# Building an Antibody Against a Helical Face of an IS200-like Transposase Domain

The target is a Transposase IS200-like domain-containing protein from Bacteroidota, or perhaps one domain of it; transposases are enzymes that move pieces of DNA. The binder is an antibody Fv, with a heavy chain (HC) and a light chain (LC). Its site poses a mixed chemical problem. Target helices present greasy side chains, which want to be covered, beside positive and negative ones, which want partners of opposite charge. A good binder has to satisfy both kinds of neighbor at once. Structures and binding effects here all come from computation, so they are reasonable guesses rather than laboratory results.

Target sequence: MFITCNSLQNGRNFTATIHQWKQCLTDNRCKDIIIECLQSMVHNKQLELNAFAIMNNHVHIIWQPLGVYPPAQIHSFFTNFTGKQIKNILALHQPTLLEELRFKNLNRVYQIWK

Starting design, the first baseline: VH: EVQLQESGTELVKPGASVKISCKASGYTFSRYAHHWVKQRPEQGLEWIGYIRLSLELLKYNEKFKVKATLTADQSSSTAYMQLNSLTSEDSAVYFCKRDLGFDYDPDYWGQGTTLTVSS VL: DIELTQSPSSLSASLGGKVTITCKASQDVLLFLGWYQHKPGKGPRLLIHYASKLAPGIPSRFRGSGSGRDYSFSISNLEGGDIATYYCLQDDDSPTFGGGTKLEIK

Predicted starting complex, target first:
């Protein structure tokens, strides 16, 4: 699904992929977390959102980081927050899929995004 | 206006159970996560768990997984926490709070429920 | 699992002064660290979120900083209304609070 929110001319392309291309976003609750995160970041003036597409194993986003927020901080906030929330959804509803994303040498560490 | 109204002060005996309520108004109840926090003067604040109906999420601090049961009723916009097998260690003030899990939304808290467990 | 070591446990300071409170996490919390003010008879109040961002309506004399495992919180130009207990909270894994810091103003 591709959604255009604003003009694409000044946007920066951002892509995030689920680790090992796992289909973690098939659950619509995971897609809702991504949408809620983007909505919050727009509301708090961290970015302007131009367009986005959410696939079952990756996302494409065109956005414009705003103001005093460095682009790297915007990227990290998105991946850290959505990764945390997706982990919580998978732990309850798809624990076998979540276990496939565990760092083998680290307890309680899961890699959601590549 | 967003409001979280908790049930009143409870005095209970050891071994009993209690169910504390947190009635919400002024927002779409099922959209928000509702958290419970325990406060004791010597122990500070401890997170117990949360429920978020819209995402069907329920998560507990492992420390409280046997002690507490979190439920919610969308029709009455009320979150509940049941505490079982009460001991003096359960005497505390219990707060409910709501959030969306985003750092930028306002953080709203109930007034606290004082639970006293005495023989 | 994530422990927060908050220091000091109590402070006494003068009106108009400045205080600093620290919070050390047992592991990296990825900036998911906030600071709360708690006064008797009221629920806690969020002051700082995401390590350094002011919550809505909070004056800039409250500041947060840090990264990784090491975080700081300060209050400048202390006012009588700042008498409270202050807590750090991490929300990277299951949320945990620091032990608290009681602030008194002489």

Residues are numbered sequentially along each chain as shown, not by an antibody numbering scheme.

In the starting model, the second heavy-chain loop, CDR-H2, carries much of the contact. HC Arg52 pairs with target Glu36, HC Glu56 with target Arg29, and HC Leu55 and HC Leu57 cover greasy target residues. In CDR-H3, HC Phe102 sits against target Glu36, Cys37, Ser40 and Phe81. The light chain adds LC Phe32 and LC Tyr50 near target Phe77, Asn80 and Phe81, along with two acids, LC Asp91 and LC Asp93, that pair with target Lys84 and Arg108.

## Isoleucine in place of HC Leu58

The first candidate puts isoleucine in place of HC Leu58, in CDR-H2. Its predicted binding is level with the baseline, which stays as it is. Leu58 makes only slight contact with target Leu92, and Ile58 does the same. The two side chains are alike in size and greasiness, which probably explains the small effect. LC Leu30 also settles against target Asn80 in this model, with no visible benefit.

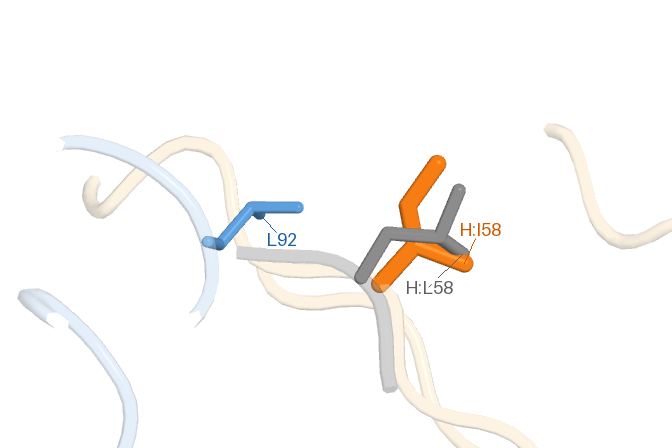
Isoleucine in place of HC Leu58, near target Leu92, with the old side chain in gray, the new one in orange and the target's residues in blue. The close-ups each come from a single predicted structure, whose polar contacts are dashed; the discussion ignores those that don't recur across predictions.

## Aspartate in place of HC Leu55, tyrosine in place of HC Phe102

This candidate makes two changes, one in CDR-H2 and one in CDR-H3. Together they bring a large predicted loss, and the baseline is kept. In the baseline, Leu55 covers target Arg29 and Ile33, while Phe102 lies against target Glu36, Cys37, Ser40 and Phe81. The model finds no reliable placement for the variant, so its new contacts are unknown. A charged aspartate is likely a poor cover for greasy Ile33, but the pair cannot show how much of the loss belongs to either change.

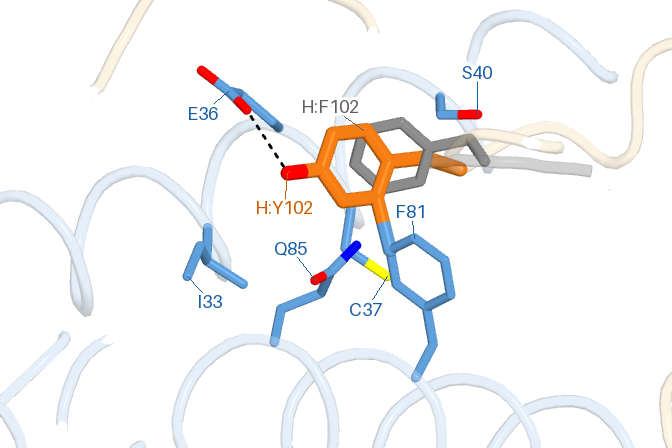
Tyrosine in place of HC Phe102, with target Ile33, Glu36, Cys37, Ser40, Phe81 and Gln85.

## Leucine in place of HC Arg52

Here leucine stands in place of HC Arg52, in CDR-H2. The candidate scores far below the baseline in predicted binding and is not carried forward. Arg52 forms a salt bridge with target Glu36, an attraction between opposite charges. Leucine has no charge to offer, so the loss plausibly comes from leaving Glu36 without its partner. The variant's own pose is too uncertain to read.

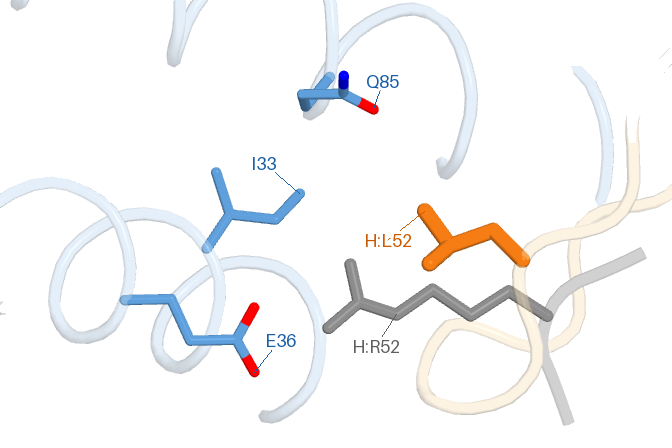
Leucine in place of HC Arg52, with target Ile33, Glu36 and Gln85.

## Methionine in place of LC Phe32, glycine in place of LC Ala51

Two light-chain changes come together: methionine in place of Phe32 in CDR-L1, and glycine in place of Ala51 in CDR-L2. The result is a predicted loss, plain but not among the large ones, and the baseline stands. Phe32 rests on target Asn80 and Phe81; Met32 rests on target Phe77 and Phe81 instead. Position 51 has no steady target contact before or after. The whole pose shifts, and HC Lys59, LC Leu30 and LC Leu31 pick up packing against target Asn88, Asn80 and Gln73. Those additions do not make up the deficit. Losing the aromatic ring may matter, though the paired change at 51 keeps that uncertain.

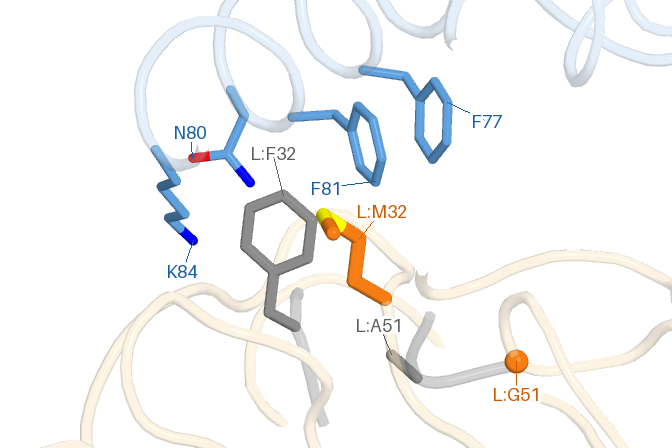
Methionine in place of LC Phe32 and glycine in place of LC Ala51, with target Phe77, Asn80, Phe81 and Lys84.

## Tryptophan in place of HC Leu57

Tryptophan in place of HC Leu57, again in CDR-H2, gives a large predicted loss. The baseline is unchanged. Leu57 covers target Ile89, one greasy side chain against another. Tryptophan is also largely greasy but much bulkier, so size is the likelier problem. That remains an inference, because the model does not place the variant with confidence.

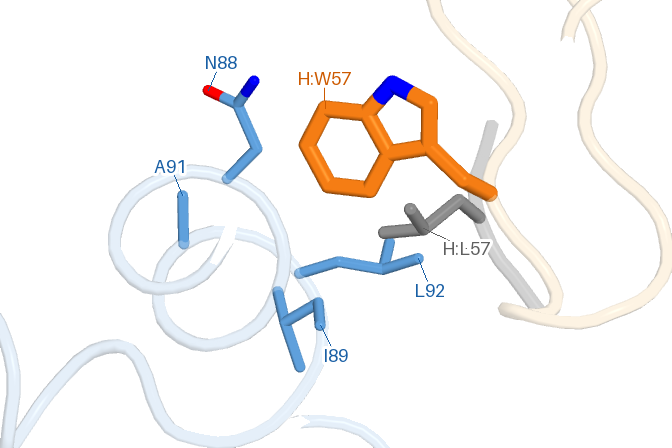
Tryptophan in place of HC Leu57, with target Asn88, Ile89, Ala91 and Leu92.

## Isoleucine in place of LC Phe32

This candidate returns to LC position 32 with a single change, isoleucine in place of Phe32. It falls far below the baseline in predicted binding, so Phe32 remains. The phenylalanine ring lies against target Asn80 and Phe81, and no dependable pose shows what isoleucine does there. Isoleucine is greasy too, so greasiness alone seems insufficient; the flat aromatic ring is probably part of what this spot rewards.

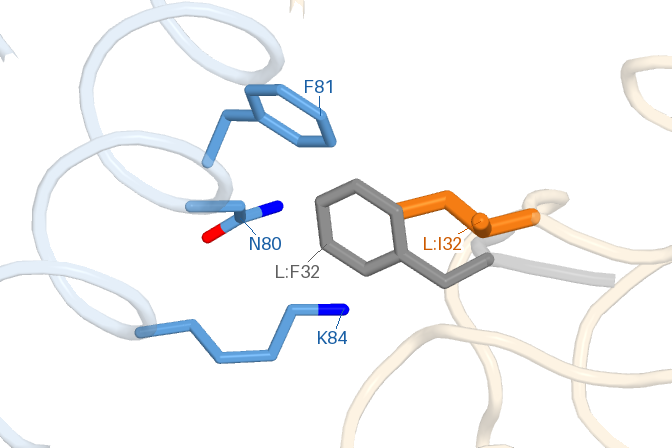
Isoleucine in place of LC Phe32, with target Asn80, Phe81 and Lys84.

## Aspartate in place of HC Glu56, proline in place of HC Leu57

Two neighbors in CDR-H2 change at once. The predicted loss is large, and the baseline holds. Glu56 forms a salt bridge with target Arg29, and its backbone hydrogen-bonds to target His93; Leu57 covers target Ile89. The variant has no trustworthy pose. Aspartate keeps the negative charge on a shorter side chain, while proline is rigid and covers less greasy surface than leucine. Either could do harm, and this pair does not separate them.

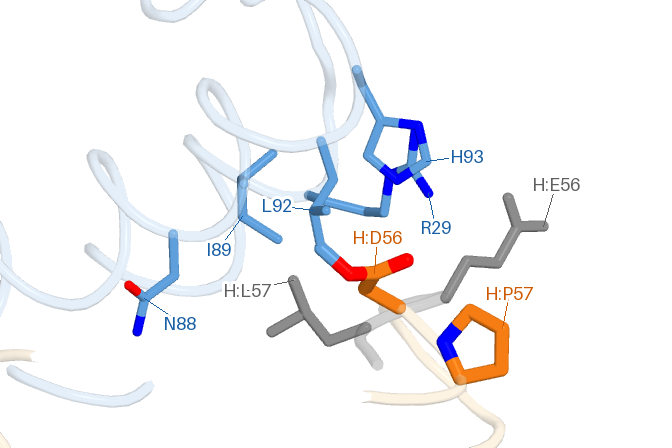
Aspartate in place of HC Glu56 and proline in place of HC Leu57, with target Arg29, Asn88, Ile89, Leu92 and His93.

## Glycine in place of LC Asp93

Glycine in place of LC Asp93, in CDR-L3, brings a plain predicted loss, and the aspartate is retained. Asp93 forms a salt bridge with target Arg108. Gly93, which has no side chain beyond a hydrogen, makes only slight contact with target Lys84 and Asn88. The missing negative charge is the likely cause, since this part of the target is rich in positive residues.

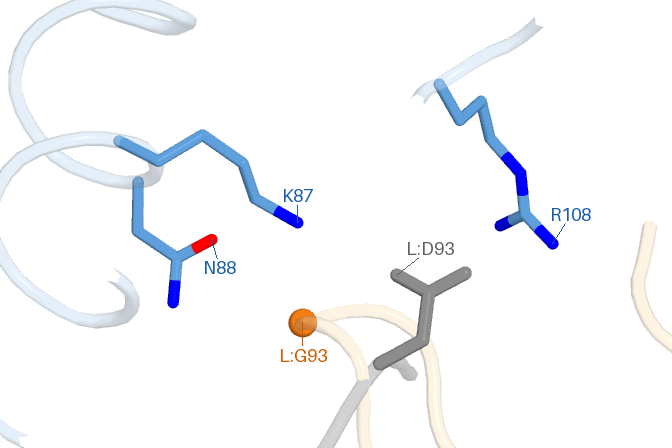
Glycine in place of LC Asp93, with target Lys87, Asn88 and Arg108.

## Serine in place of HC Gly101

In CDR-H3, serine replaces HC Gly101. Predicted binding comes out about equal to the baseline's, and the glycine stays. Gly101 only grazes target Phe81, whereas Ser101 sits against it more fully. A small polar side chain probably gains little from a greasy ring, which would fit the flat result.

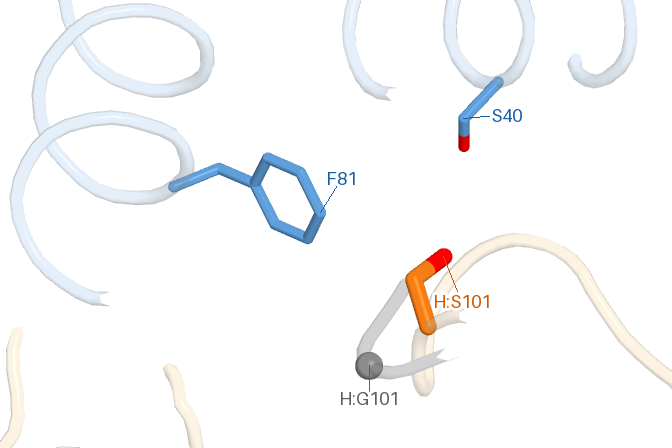
Serine in place of HC Gly101, with target Ser40 and Phe81.

## Aspartate in place of HC Gly101, lysine in place of LC Leu30

This candidate changes HC position 101 again, now to aspartate, and adds lysine in place of LC Leu30 in CDR-L1. It shows a predicted gain and becomes the new baseline, with both changes carried forward. Where Gly101 only grazes target Phe81, Asp101 forms a salt bridge with target Lys84 and a hydrogen bond to target Gln85. LC position 30 makes slight contact with target Asn80 both before and after. The contacts therefore point toward Asp101, whose negative charge suits Lys84, but the two changes are not tested apart.

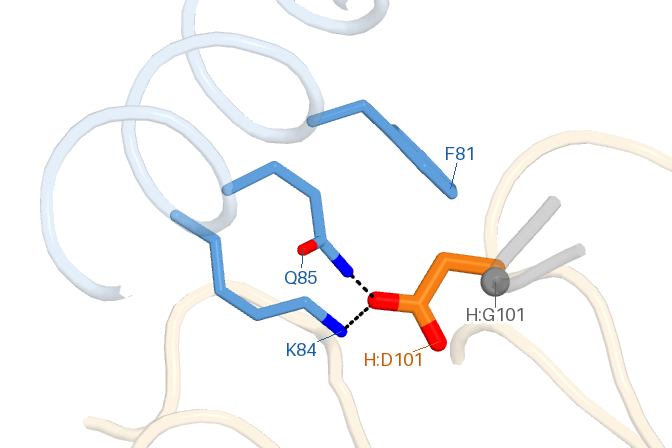
Aspartate in place of HC Gly101, from the candidate that also changes LC Leu30, with target Phe81, Lys84 and Gln85.

## Glutamate in place of HC Ala33

Built on the new baseline, this candidate puts glutamate in place of HC Ala33, in CDR-H1. It scores above that baseline in predicted binding and replaces it. Ala33 has no steady target contact, and Glu33 makes only a slight one with target Gln85. Elsewhere, the backbone of LC Lys30 now hydrogen-bonds to target Asn80. These modest contacts do not fully explain the gain.

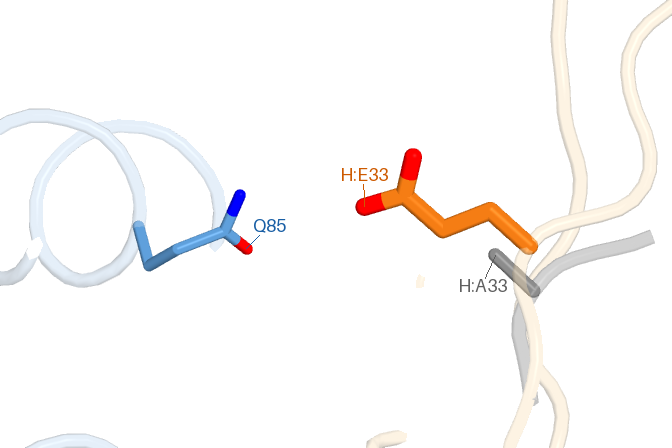
Glutamate in place of HC Ala33, with target Gln85.

## Glycine in place of HC Arg52, methionine in place of HC Leu55

Both changes fall in CDR-H2, and together they produce a large predicted loss. The baseline does not move. Arg52 again pairs with target Glu36, and Leu55 covers target Arg29 and Ile33. The variant's placement is not reliable. Glycine removes the positive charge that Glu36 attracts, a likely contributor, while the share due to methionine, itself a greasy residue, is unknown.

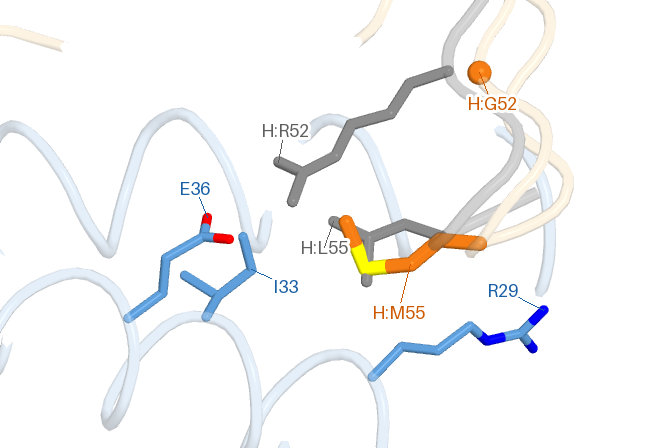
Glycine in place of HC Arg52 and methionine in place of HC Leu55, laid onto the earlier design's pose, with target Arg29, Ile33 and Glu36.

## Tyrosine in place of HC Leu55, glutamine in place of HC Phe102

This pair revisits HC positions 55 and 102. It scores far below the baseline in predicted binding and is set aside. Leu55 covers target Arg29 and Ile33. Phe102 now touches target Ile33 as well as Glu36, Cys37, Ser40 and Phe81, and its backbone hydrogen-bonds to Ser40. No firm pose emerges for the variant. Glutamine is polar and lacks a ring, so it probably covers Ile33 and Phe81 poorly, but tyrosine at 55 may share the blame.

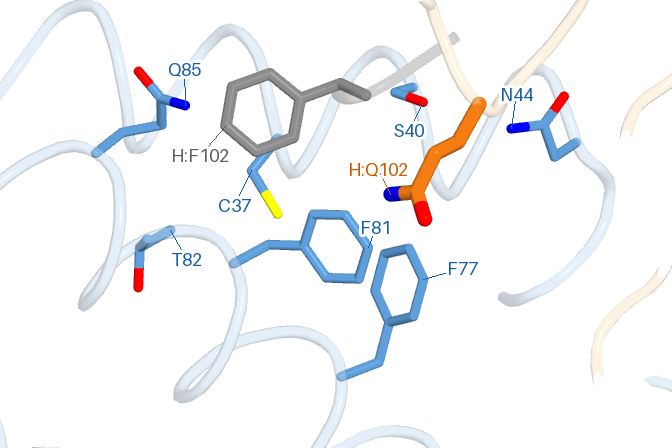
Glutamine in place of HC Phe102, laid onto the earlier design's pose, with target Cys37, Ser40, Asn44, Phe77, Phe81, Thr82 and Gln85.

## Lysine in place of HC Arg31

Lysine in place of HC Arg31, in CDR-H1, leaves predicted binding essentially unchanged, and the baseline keeps its arginine. Both residues make slight contact with target Glu36. Both are also positively charged, which likely makes them interchangeable here.

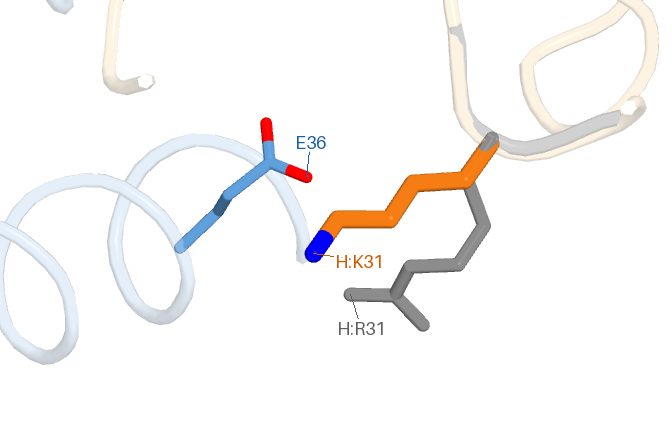
Lysine in place of HC Arg31, with target Glu36.

## Histidine in place of HC Arg52

Histidine takes the place of HC Arg52. A large predicted loss follows, and the arginine is kept. Arg52 holds its salt bridge with target Glu36, while the histidine variant has no pose firm enough to interpret. Histidine is mostly uncharged near neutral pH, so it is probably a weaker partner for Glu36, in line with the losses seen with leucine and with the glycine pair.

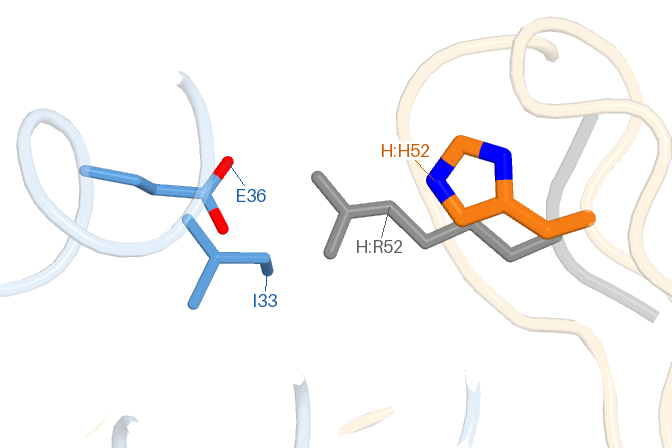
Histidine in place of HC Arg52, laid onto the earlier design's pose, with target Ile33 and Glu36.

## The final design

The best design is the baseline that gained glutamate at HC 33. It differs from the start by three changes: HC Glu33, HC Asp101 and LC Lys30. Its predicted gain over the start is large, and its modelled interface is moderately confident. In this model LC Asp93 pairs with target Lys87 rather than Arg108.

Final design: VH: EVQLQESGTELVKPGASVKISCKASGYTFSRYEHHWVKQRPEQGLEWIGYIRLSLELLKYNEKFKVKATLTADQSSSTAYMQLNSLTSEDSAVYFCKRDLDFDYDPDYWGQGTTLTVSS VL: DIELTQSPSSLSASLGGKVTITCKASQDVKLFLGWYQHKPGKGPRLLIHYASKLAPGIPSRFRGSGSGRDYSFSISNLEGGDIATYYCLQDDDSPTFGGGTKLEIK

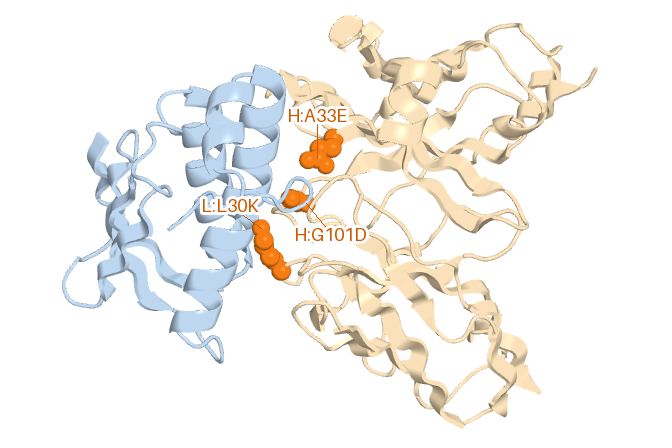
The whole final complex, with the target in pale blue, the binder in pale orange and the side chains that differ from the start as orange spheres.

## What this target wants from a binder

The predictions favor a positive arginine at HC 52, facing target Glu36. Leucine and histidine each bring a large predicted loss there, and glycine does so alongside a second change. At HC 31, where contact with Glu36 is slight, arginine and lysine serve equally well.

Greasy side chains of the right shape are favored around the charges. HC Leu57 suits target Ile89, and tryptophan there is best avoided. LC 32 favors phenylalanine over isoleucine, and probably over methionine, which was tried only in a pair. HC Leu55 and HC Phe102 look worth keeping, but their replacements always came with another change, so neither is proven essential. The same doubt covers HC Glu56, which pairs with target Arg29.

Negative side chains are favored near the target's positive patch. LC Asp93 outperforms glycine, and HC Asp101 probably helps by meeting target Lys84, since serine at that position changes little. LC Lys30 arrived with Asp101, so its own value is unclear. HC Glu33 is favored for reasons the contacts only partly show. Several other modelled contacts, including HC Lys59 with target Asn88 and LC Asp91 with target Lys84, were never varied, so keeping them is a cautious choice rather than a tested lesson.